# Engineering a minibinder against a phosphoribosyl transferase

The target was a phosphoribosyl transferase from Gammaproteobacteria.

Target sequence: METMIRMARRLSTRATLMVNRVNATRPRLSRCVICLGPDQGGGLCHACLLDLPTTAPCCQRCALPLSIGERGASLCRQCERTDPPQDLSRIPWRYECPVDRMIQNYKYHGARAQGAALARNWLQAAGMPEPRPSVLIPAPMDPGRLRERGFNQTAELADWLGRATGIPVLAGRLQRHGGYRAQASLSRSERRRNLREAFFVAGSALLPEHVALVEDVVTTGATAEAMGHCLRRAGVERLEVWALARTP

Starting binder sequence: MSRRRRRRRLLREYQRLARRFRRLLRSYRRYRERYYDDDDRYREYHRLHPELERIFRELMRLRRRL

In silico complex, binder last:
Amino acid sequence: METMIRMARRLSTRATLMVNRVNATRPRLSRCVICLGPDQGGGLCHACLLDLPTTAPCCQRCALPLSIGERGASLCRQCERTDPPQDLSRIPWRYECPVDRMIQNYKYHGARAQGAALARNWLQAAGMPEPRPSVLIPAPMDPGRLRERGFNQTAELADWLGRATGIPVLAGRLQRHGGYRAQASLSRSERRRNLREAFFVAGSALLPEHVALVEDVVTTGATAEAMGHCLRRAGVERLEVWALARTP
Amino acid sequence: MSRRRRRRRLLREYQRLARRFRRLLRSYRRYRERYYDDDDRYREYHRLHPELERIFRELMRLRRRL
């Protein structure tokens, strides 16, 4: 009985996602995901887009929002001290209401319209990159989490950004070892080394010189840093981090 | 009362609340930009952020009725 009910729920969810995908590709009137007023097909009307919490002005390398006392600086104190692997980050929004909830609804509830609206408006909010990266590299999802969730939202984001910018997506090259976080008994230095070694570049072909690593949200930056060091070791010379949101 | 009229009434309610949400969001943003002290910003974040979240949850509740 419960198995049949779960199956019926999954089929209903799939039908809803299919309808949403079809509606997203049609040239029709659409509604803003925040105010439900008319928009121009991107899922956010201009007024709601302007009201979203932005990171600017922010650190050029990690996109941490700068306080008023820091307005003249190009970098935050932490990036000046630590010299992280990325040369710059393009992260237009703060991980705050409503952006945090829009991303959460995308990740955990299968309601893709709110996350898709952020992705579709990313280029307008972040600006066209110049010079352009040669490829976008999506951040890998833990294989166990991918199995549970059924999709990788960061790969979908990278596909949207690739179509919007004309930059090809290089999927499958940056990968994550499975089961890496299970060891609660690890020391602090062992945990730091484990994160630094959690990622690898698959395949033998050289990576392009200039790449953008794509994530959905950057929090402390530790995961982006680990992936960035991995890409640097594989020969990347100019590294950008692209994401929807930054924790302030 | 027809289903269409009820839906239009709910949509207008939603849009009024969305305008209130956006006004509060703009005010929170301007206030945050005036911070020069991380402690003051942290304190005001704790005061204003729950109100923004409460209103956004109400928007999502109304949306399910549409």

All structures here were predicted, and every binding outcome was computed from them rather than measured.

## The surface around target C97 and C35

The first mutant carried H49->Y in the binder's second helix, where histidine had only grazed target C97 and D100. With H49->Y in place, predicted binding rose, and the mutant replaced the starting design as the incumbent, the best design so far. Y49 lay against target E96 and C97 and formed a hydrogen bond to the C97 backbone, while binder L52 lost contact with C97. The longer side chain probably reached a surface that histidine could only approach.

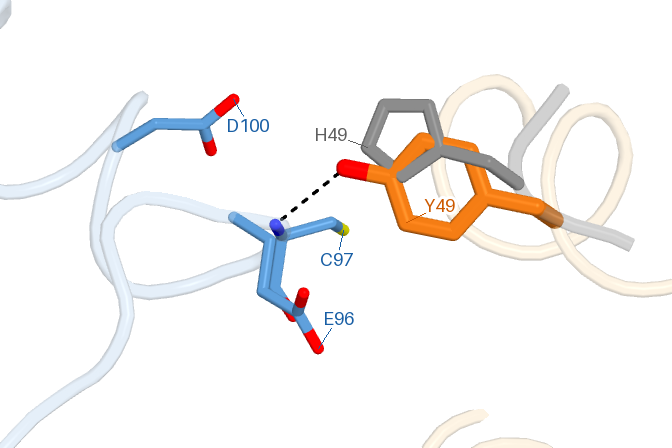
H49->Y beside target E96, C97 and D100, with the old side chain in gray, the new one in orange and target residues in blue. Throughout, dashed lines are the polar contacts of just the one model drawn; the discussion ignores those that don't recur across predictions.

The next mutant, A18->Y/F21->I/R29->F, altered the first helix. A18 had touched target C35, F21 had rested against target I34, C97 and P98, and R29 had hydrogen-bonded to the backbone of target L50. The mutant was predicted to bind far more loosely than the incumbent and was discarded. It could not be placed reliably on the target. Crowding at position 18, loss of the ring at 21 and loss of the hydrogen bond at 29 were all plausible causes.

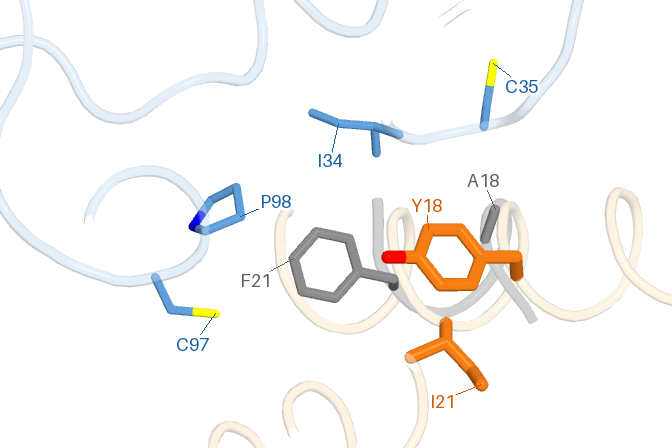
F21->I and A18->Y laid onto the earlier design's pose, with target I34, C35, C97 and P98.

Y28->H replaced a first-helix tyrosine that just brushed target E96. Relative to the incumbent, the mutation was predicted to be neutral for binding, and it was not kept. Histidine made the same marginal contact, suggesting that neither ring contributed much here.

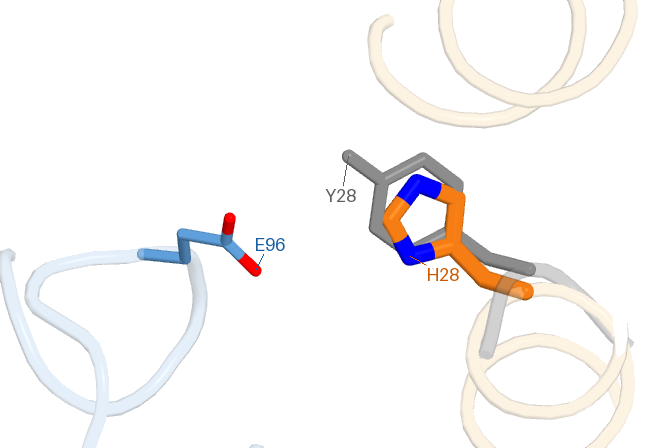
Y28->H beside target E96.

## The chain ends and the edge near target R94

R65->E reversed a charge near the binder's C terminus, where arginine had no lasting contact with the target. Given R65->E, the mutant was expected to roughly equal the incumbent in binding, and the incumbent stayed. Glutamate also found no partner, which probably explained the indifference.

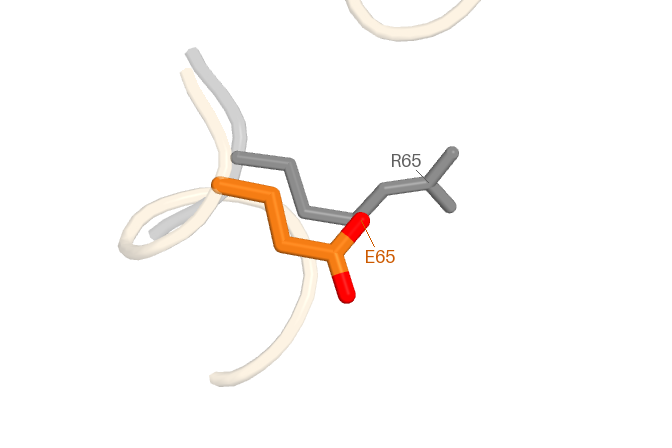
R65->E, with no target residue near enough to be drawn.

The same mutation returned in R32->F/R64->P/R65->E. Of these binder residues, only R32 had engaged the target, forming a salt bridge with E96 while lying against the like-charged R94. With all three mutations in place, predicted binding rose, and this mutant became the incumbent.

F32 packed against target R94, while P64 and E65 stayed clear of the target. Binder R29 gained a salt bridge with target D51, and binder Y45 took over from Y49 the packing on target E96 and the hydrogen bond to the C97 backbone. An aromatic ring can lie against arginine without charge repulsion, which offered a plausible explanation, but neither R32->F nor R64->P was tested alone.

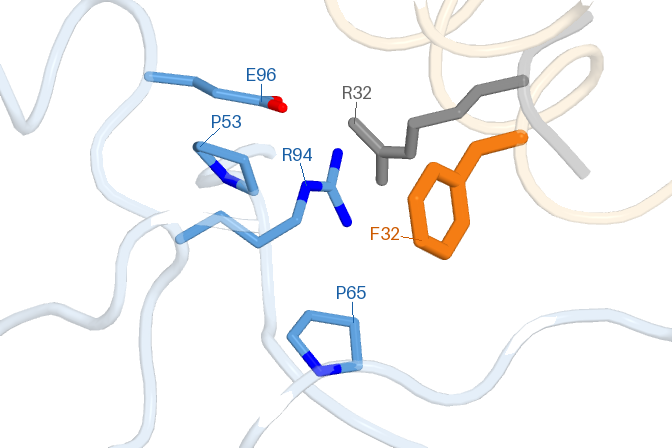
R32->F among target P53, P65, R94 and E96.

Near the binder's N terminus, R5->E changed another arginine with no regular target partner. The mutant was predicted to bind more loosely than the incumbent and was set aside. E5 had no partner either, but binder R29 lost its salt bridge with target D51, and binder Y45 lost its hold on target E96 and C97. The local contacts did not explain this distant effect.

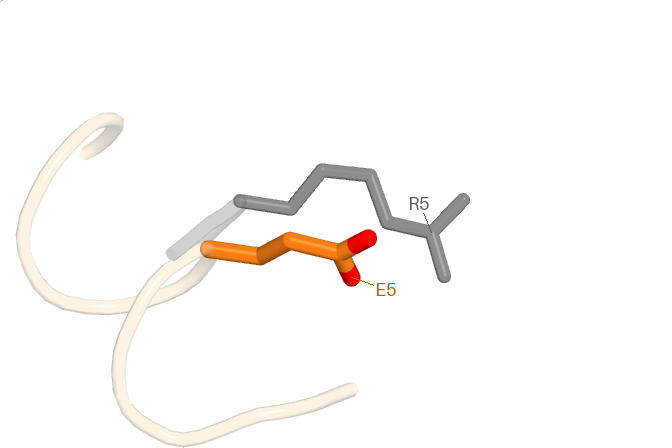
R5->E, with no target residue within drawing range.

## The second helix at target E96

Y45->Q replaced the tyrosine that lay against target E96 and hydrogen-bonded to the backbone of target C97. The mutation was predicted to be detrimental to binding, so the incumbent stood. Q45 only skimmed E96. Binder Y49 recovered the vacated contacts, but binder R63 and L66 lost their hydrogen bonds to target R31. Glutamine can donate a hydrogen bond, yet it apparently lacked the reach and flat surface needed here.

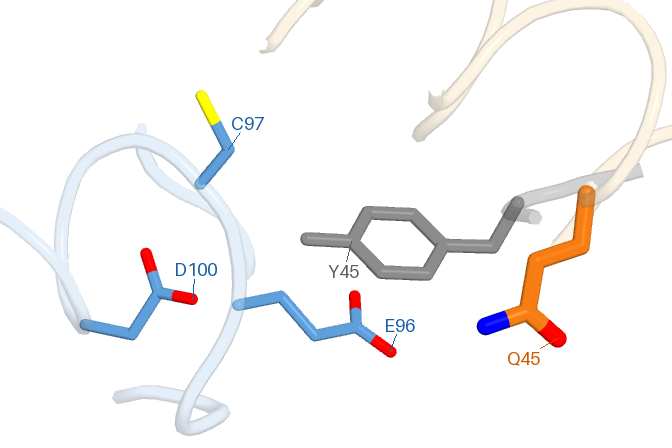
Y45->Q beside target E96, C97 and D100.

D37->V/Y45->H/L59->M combined a different replacement of that tyrosine with changes to loop residue D37, which had no stable target contact, and L59, which grazed target I34. Given these mutations, the mutant was expected to fall short of the incumbent in binding, and it was dropped. V37 brushed target I68 and M59 settled against I34, but H45 no longer engaged the target. The added packing may have been too little to offset that loss, although the three effects could not be separated.

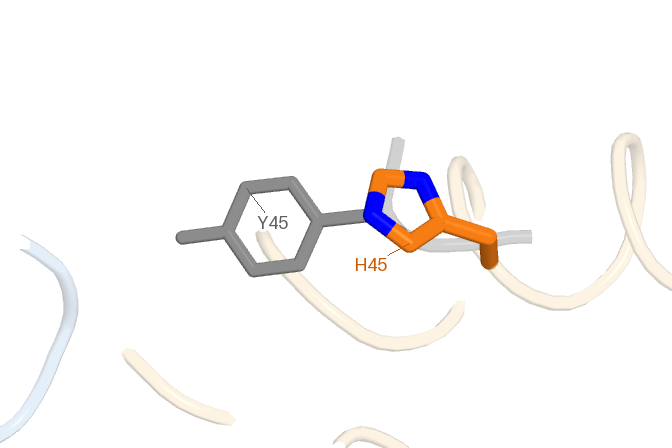
Y45->H with the old binder laid onto the new pose and no target residue close enough to be drawn.

Y45->H was then made alone, again at the residue contacting target E96 and C97. With it in place, predicted binding fell, and the incumbent was retained. H45 made no persistent contact, although binder Y49 picked up the hydrogen bond to the C97 backbone. This mutation was therefore sufficient for a predicted loss, probably because the smaller ring could not span the gap.

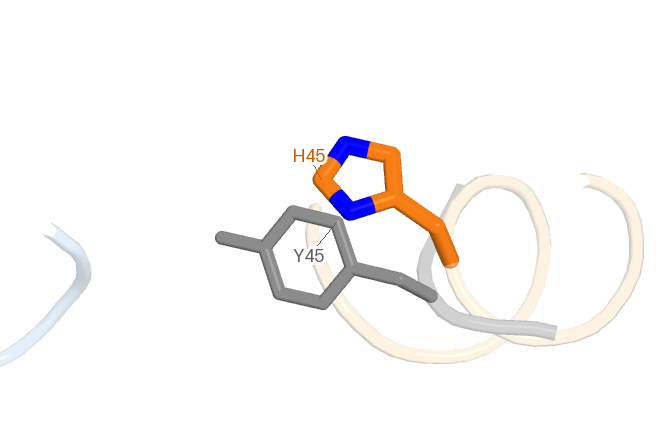
The single mutation Y45->H, with the old binder laid onto the new pose and no target residue in range.

## Packing along the helices and the tail

L66->W enlarged the binder's terminal residue, whose side chain had touched target L36 and whose backbone had hydrogen-bonded to target R31. The mutant was predicted to bind much more loosely than the incumbent and was rejected. No dependable bound arrangement emerged. The indole may have been too bulky for the space beside L36, but there were no contacts with which to check this.

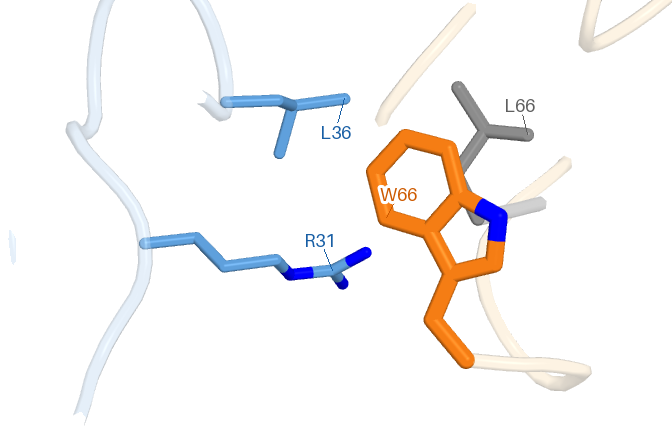
L66->W laid onto the earlier design's pose, with target R31 and L36.

F21->V/R26->N/F32->D changed three residues of the first helix. F21 had covered target I34, C97 and P98, R26 had formed a salt bridge with target D51, and F32 had leaned on target R94. Together the mutations were predicted to be highly detrimental to binding, and none was carried forward. The binder's position on the target became uncertain. Removing aromatic surface along with a complementary charge probably weakened several regions at once, though no single mutation could be blamed.

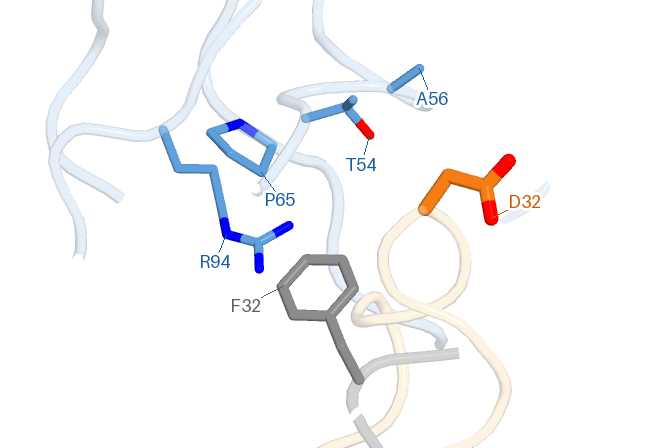
F32->D laid onto the earlier design's pose, with target T54, A56, P65 and R94.

Y45->H/E53->T altered both the tyrosine at target E96 and C97 and a glutamate that formed a salt bridge with target R101. Given this pair, the mutant was expected to bind less well than the incumbent, and it was not adopted. H45 was again disengaged, and T53 touched C97 instead of R101. Threonine evidently did not rescue the histidine mutant, and losing the charge pair may have carried its own cost.

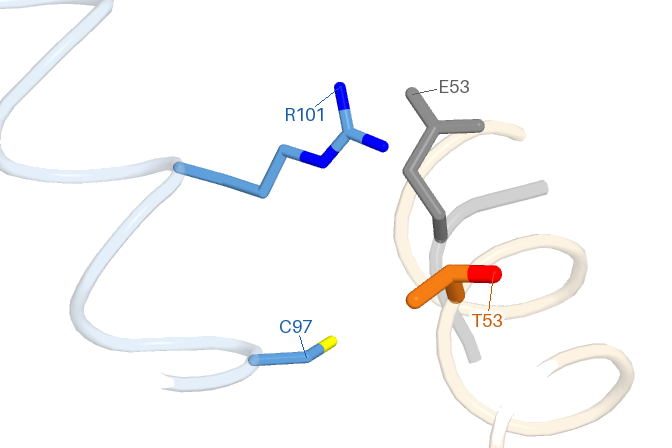
E53->T beside target C97 and R101.

E33->A/L59->M replaced a glutamate with no sustained target contact and the leucine at the fringe of target I34. With both in place, modelled binding fell, leaving the incumbent unchanged. A33 stayed clear of the target and M59 packed against I34, but binder R29 lost its salt bridge with target D51, and binder Y45 lost its contacts with target E96 and C97. A shift in the binder's seating might have been responsible, and either mutation could have caused it.

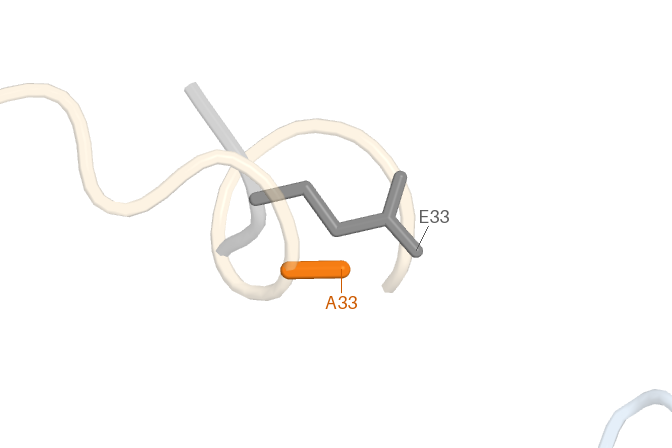
E33->A, with no target residue close enough to be shown.

L25->G removed a side chain in the first helix that had rested on target D51 and P98. Predicted binding was far looser than the incumbent's, and the mutant was discarded. It yielded no trustworthy model of the complex. Glycine offers no side chain for packing and tends to destabilize helices, so both the contact and its supporting structure may have suffered.

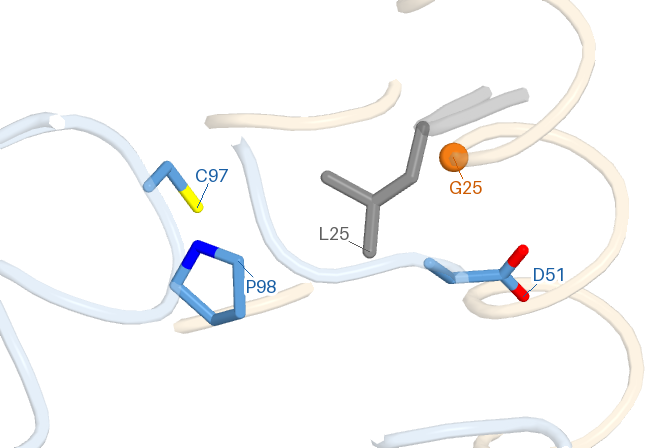
L25->G beside target D51, C97 and P98.

Two turns earlier in that helix, A18->L enlarged the alanine touching target C35. Relative to the incumbent, the mutation was predicted to benefit binding, and it was carried forward. L18 still lay against C35, while binder F21 lost contact with target I34, and binder R22 with target A47 and C48. Leucine probably buried more nonpolar surface at C35. Tyrosine had been tried here only alongside other mutations, so the size limit remained unknown.

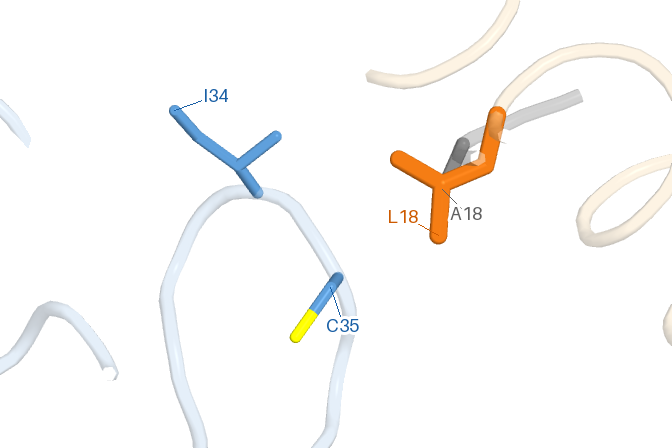
A18->L beside target I34 and C35.

## The connecting loop and its flanking helices

Y45->H was next made in the incumbent containing L18, where Y45 still contacted target E96 and the C97 backbone. Given this mutation, the mutant was expected to fall far short of the incumbent in binding, and it was rejected. H45 had no stable partner. Binder Y36 also left target I68, and binder R41 lost a hydrogen bond to the backbone of target L66, suggesting that Y45 helped position the neighbouring loop.

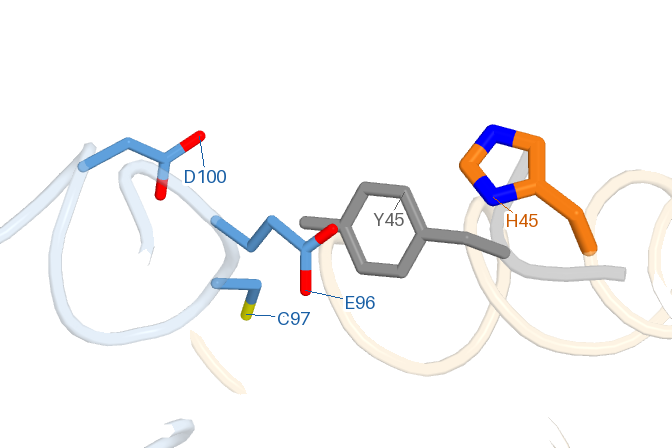
Y45->H beside target E96, C97 and D100.

Y14->Q/Y35->N exchanged two tyrosines for amides. Y14 had hydrogen-bonded to the backbone of target I34 and lain against target C35 and L36, whereas Y35, in the loop, had only grazed target I68. With both mutations in place, predicted binding rose, and the mutant became the incumbent.

Q14 hydrogen-bonded to the backbone of target C35, and N35 made no lasting contact. Binder F32 gained packing against target P65, as did binder Y36 against target L66 and S67. A better-seated loop or the new hydrogen bond could have explained the gain, but neither mutation was isolated.

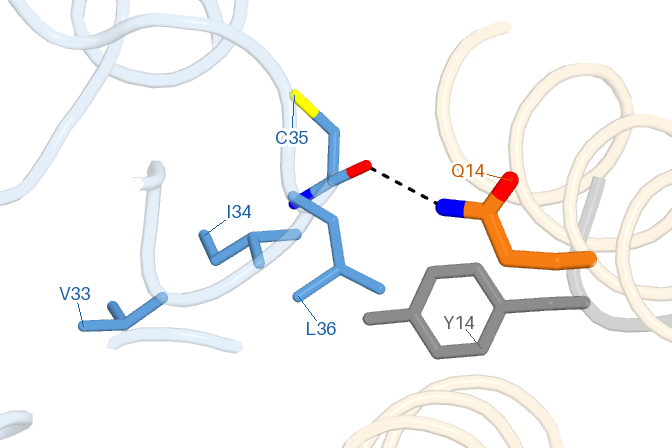
Y14->Q beside target V33, I34, C35 and L36.

In this new background, Y45->H once more replaced the tyrosine at target E96 and C97. The mutant was predicted to bind far more loosely than the incumbent and was not kept. H45 failed to engage, and binder Y36 lost its packing on target L66 and S67 as well as a backbone hydrogen bond with target I68. Binder Y49 bonded to the C97 backbone, but apparently could not replace Y45 in supporting the loop.

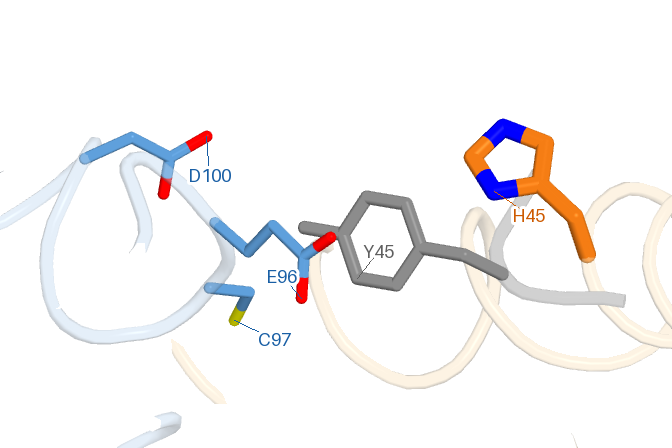
Y45->H shown with target E96, C97 and D100.

## What the target asks of a binder

The best design overall carried Y14->Q/A18->L/R32->F/Y35->N/H49->Y/R64->P/R65->E. It was predicted to bind far better than the starting design, and its interface was modelled with confidence.

Final binder sequence: MSRRRRRRRLLREQQRLLRRFRRLLRSYRRYFERNYDDDDRYREYHRLYPELERIFRELMRLRPEL

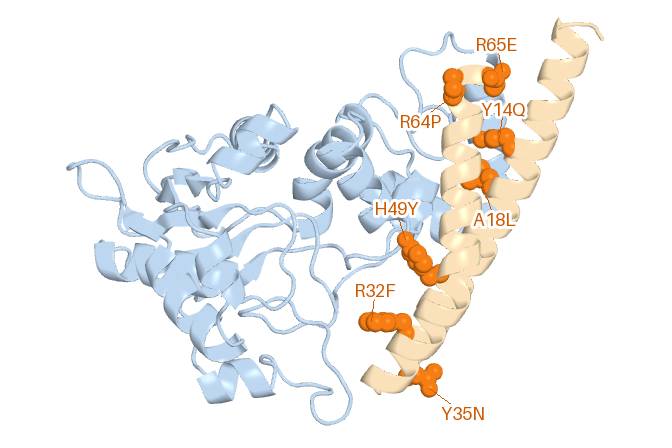
The whole final complex, with the target in pale blue, the binder in pale orange and the side chains that differ from the start as orange spheres.

The predictions favored a nonpolar core, with binder L18 on target C35, binder F21, L25 and F56 around target P98, and binder L66 on target L36. Beside it, binder R22, R26 and R29 supplied positive charge to target D51. Tyrosine was preferred to histidine at binder positions 45 and 49, next to target E96 and C97, and also to glutamine at 45, the most thoroughly tested position.

At the edges, the favored design placed binder F32 against target P65 and R94, and binder Y36 along the target loop around I68. Binder Q14, R41 and R63 offered hydrogen bonds to the target backbone. Support for these features was less direct, since it came from combined mutations or modelled contacts alone.

The predictions argued against shortening binder Y45, placing glycine at 25 or tryptophan at 66, and stripping several first-helix contacts together. They also disfavored R5->E, so even a position with no target contact could not be assumed free to change.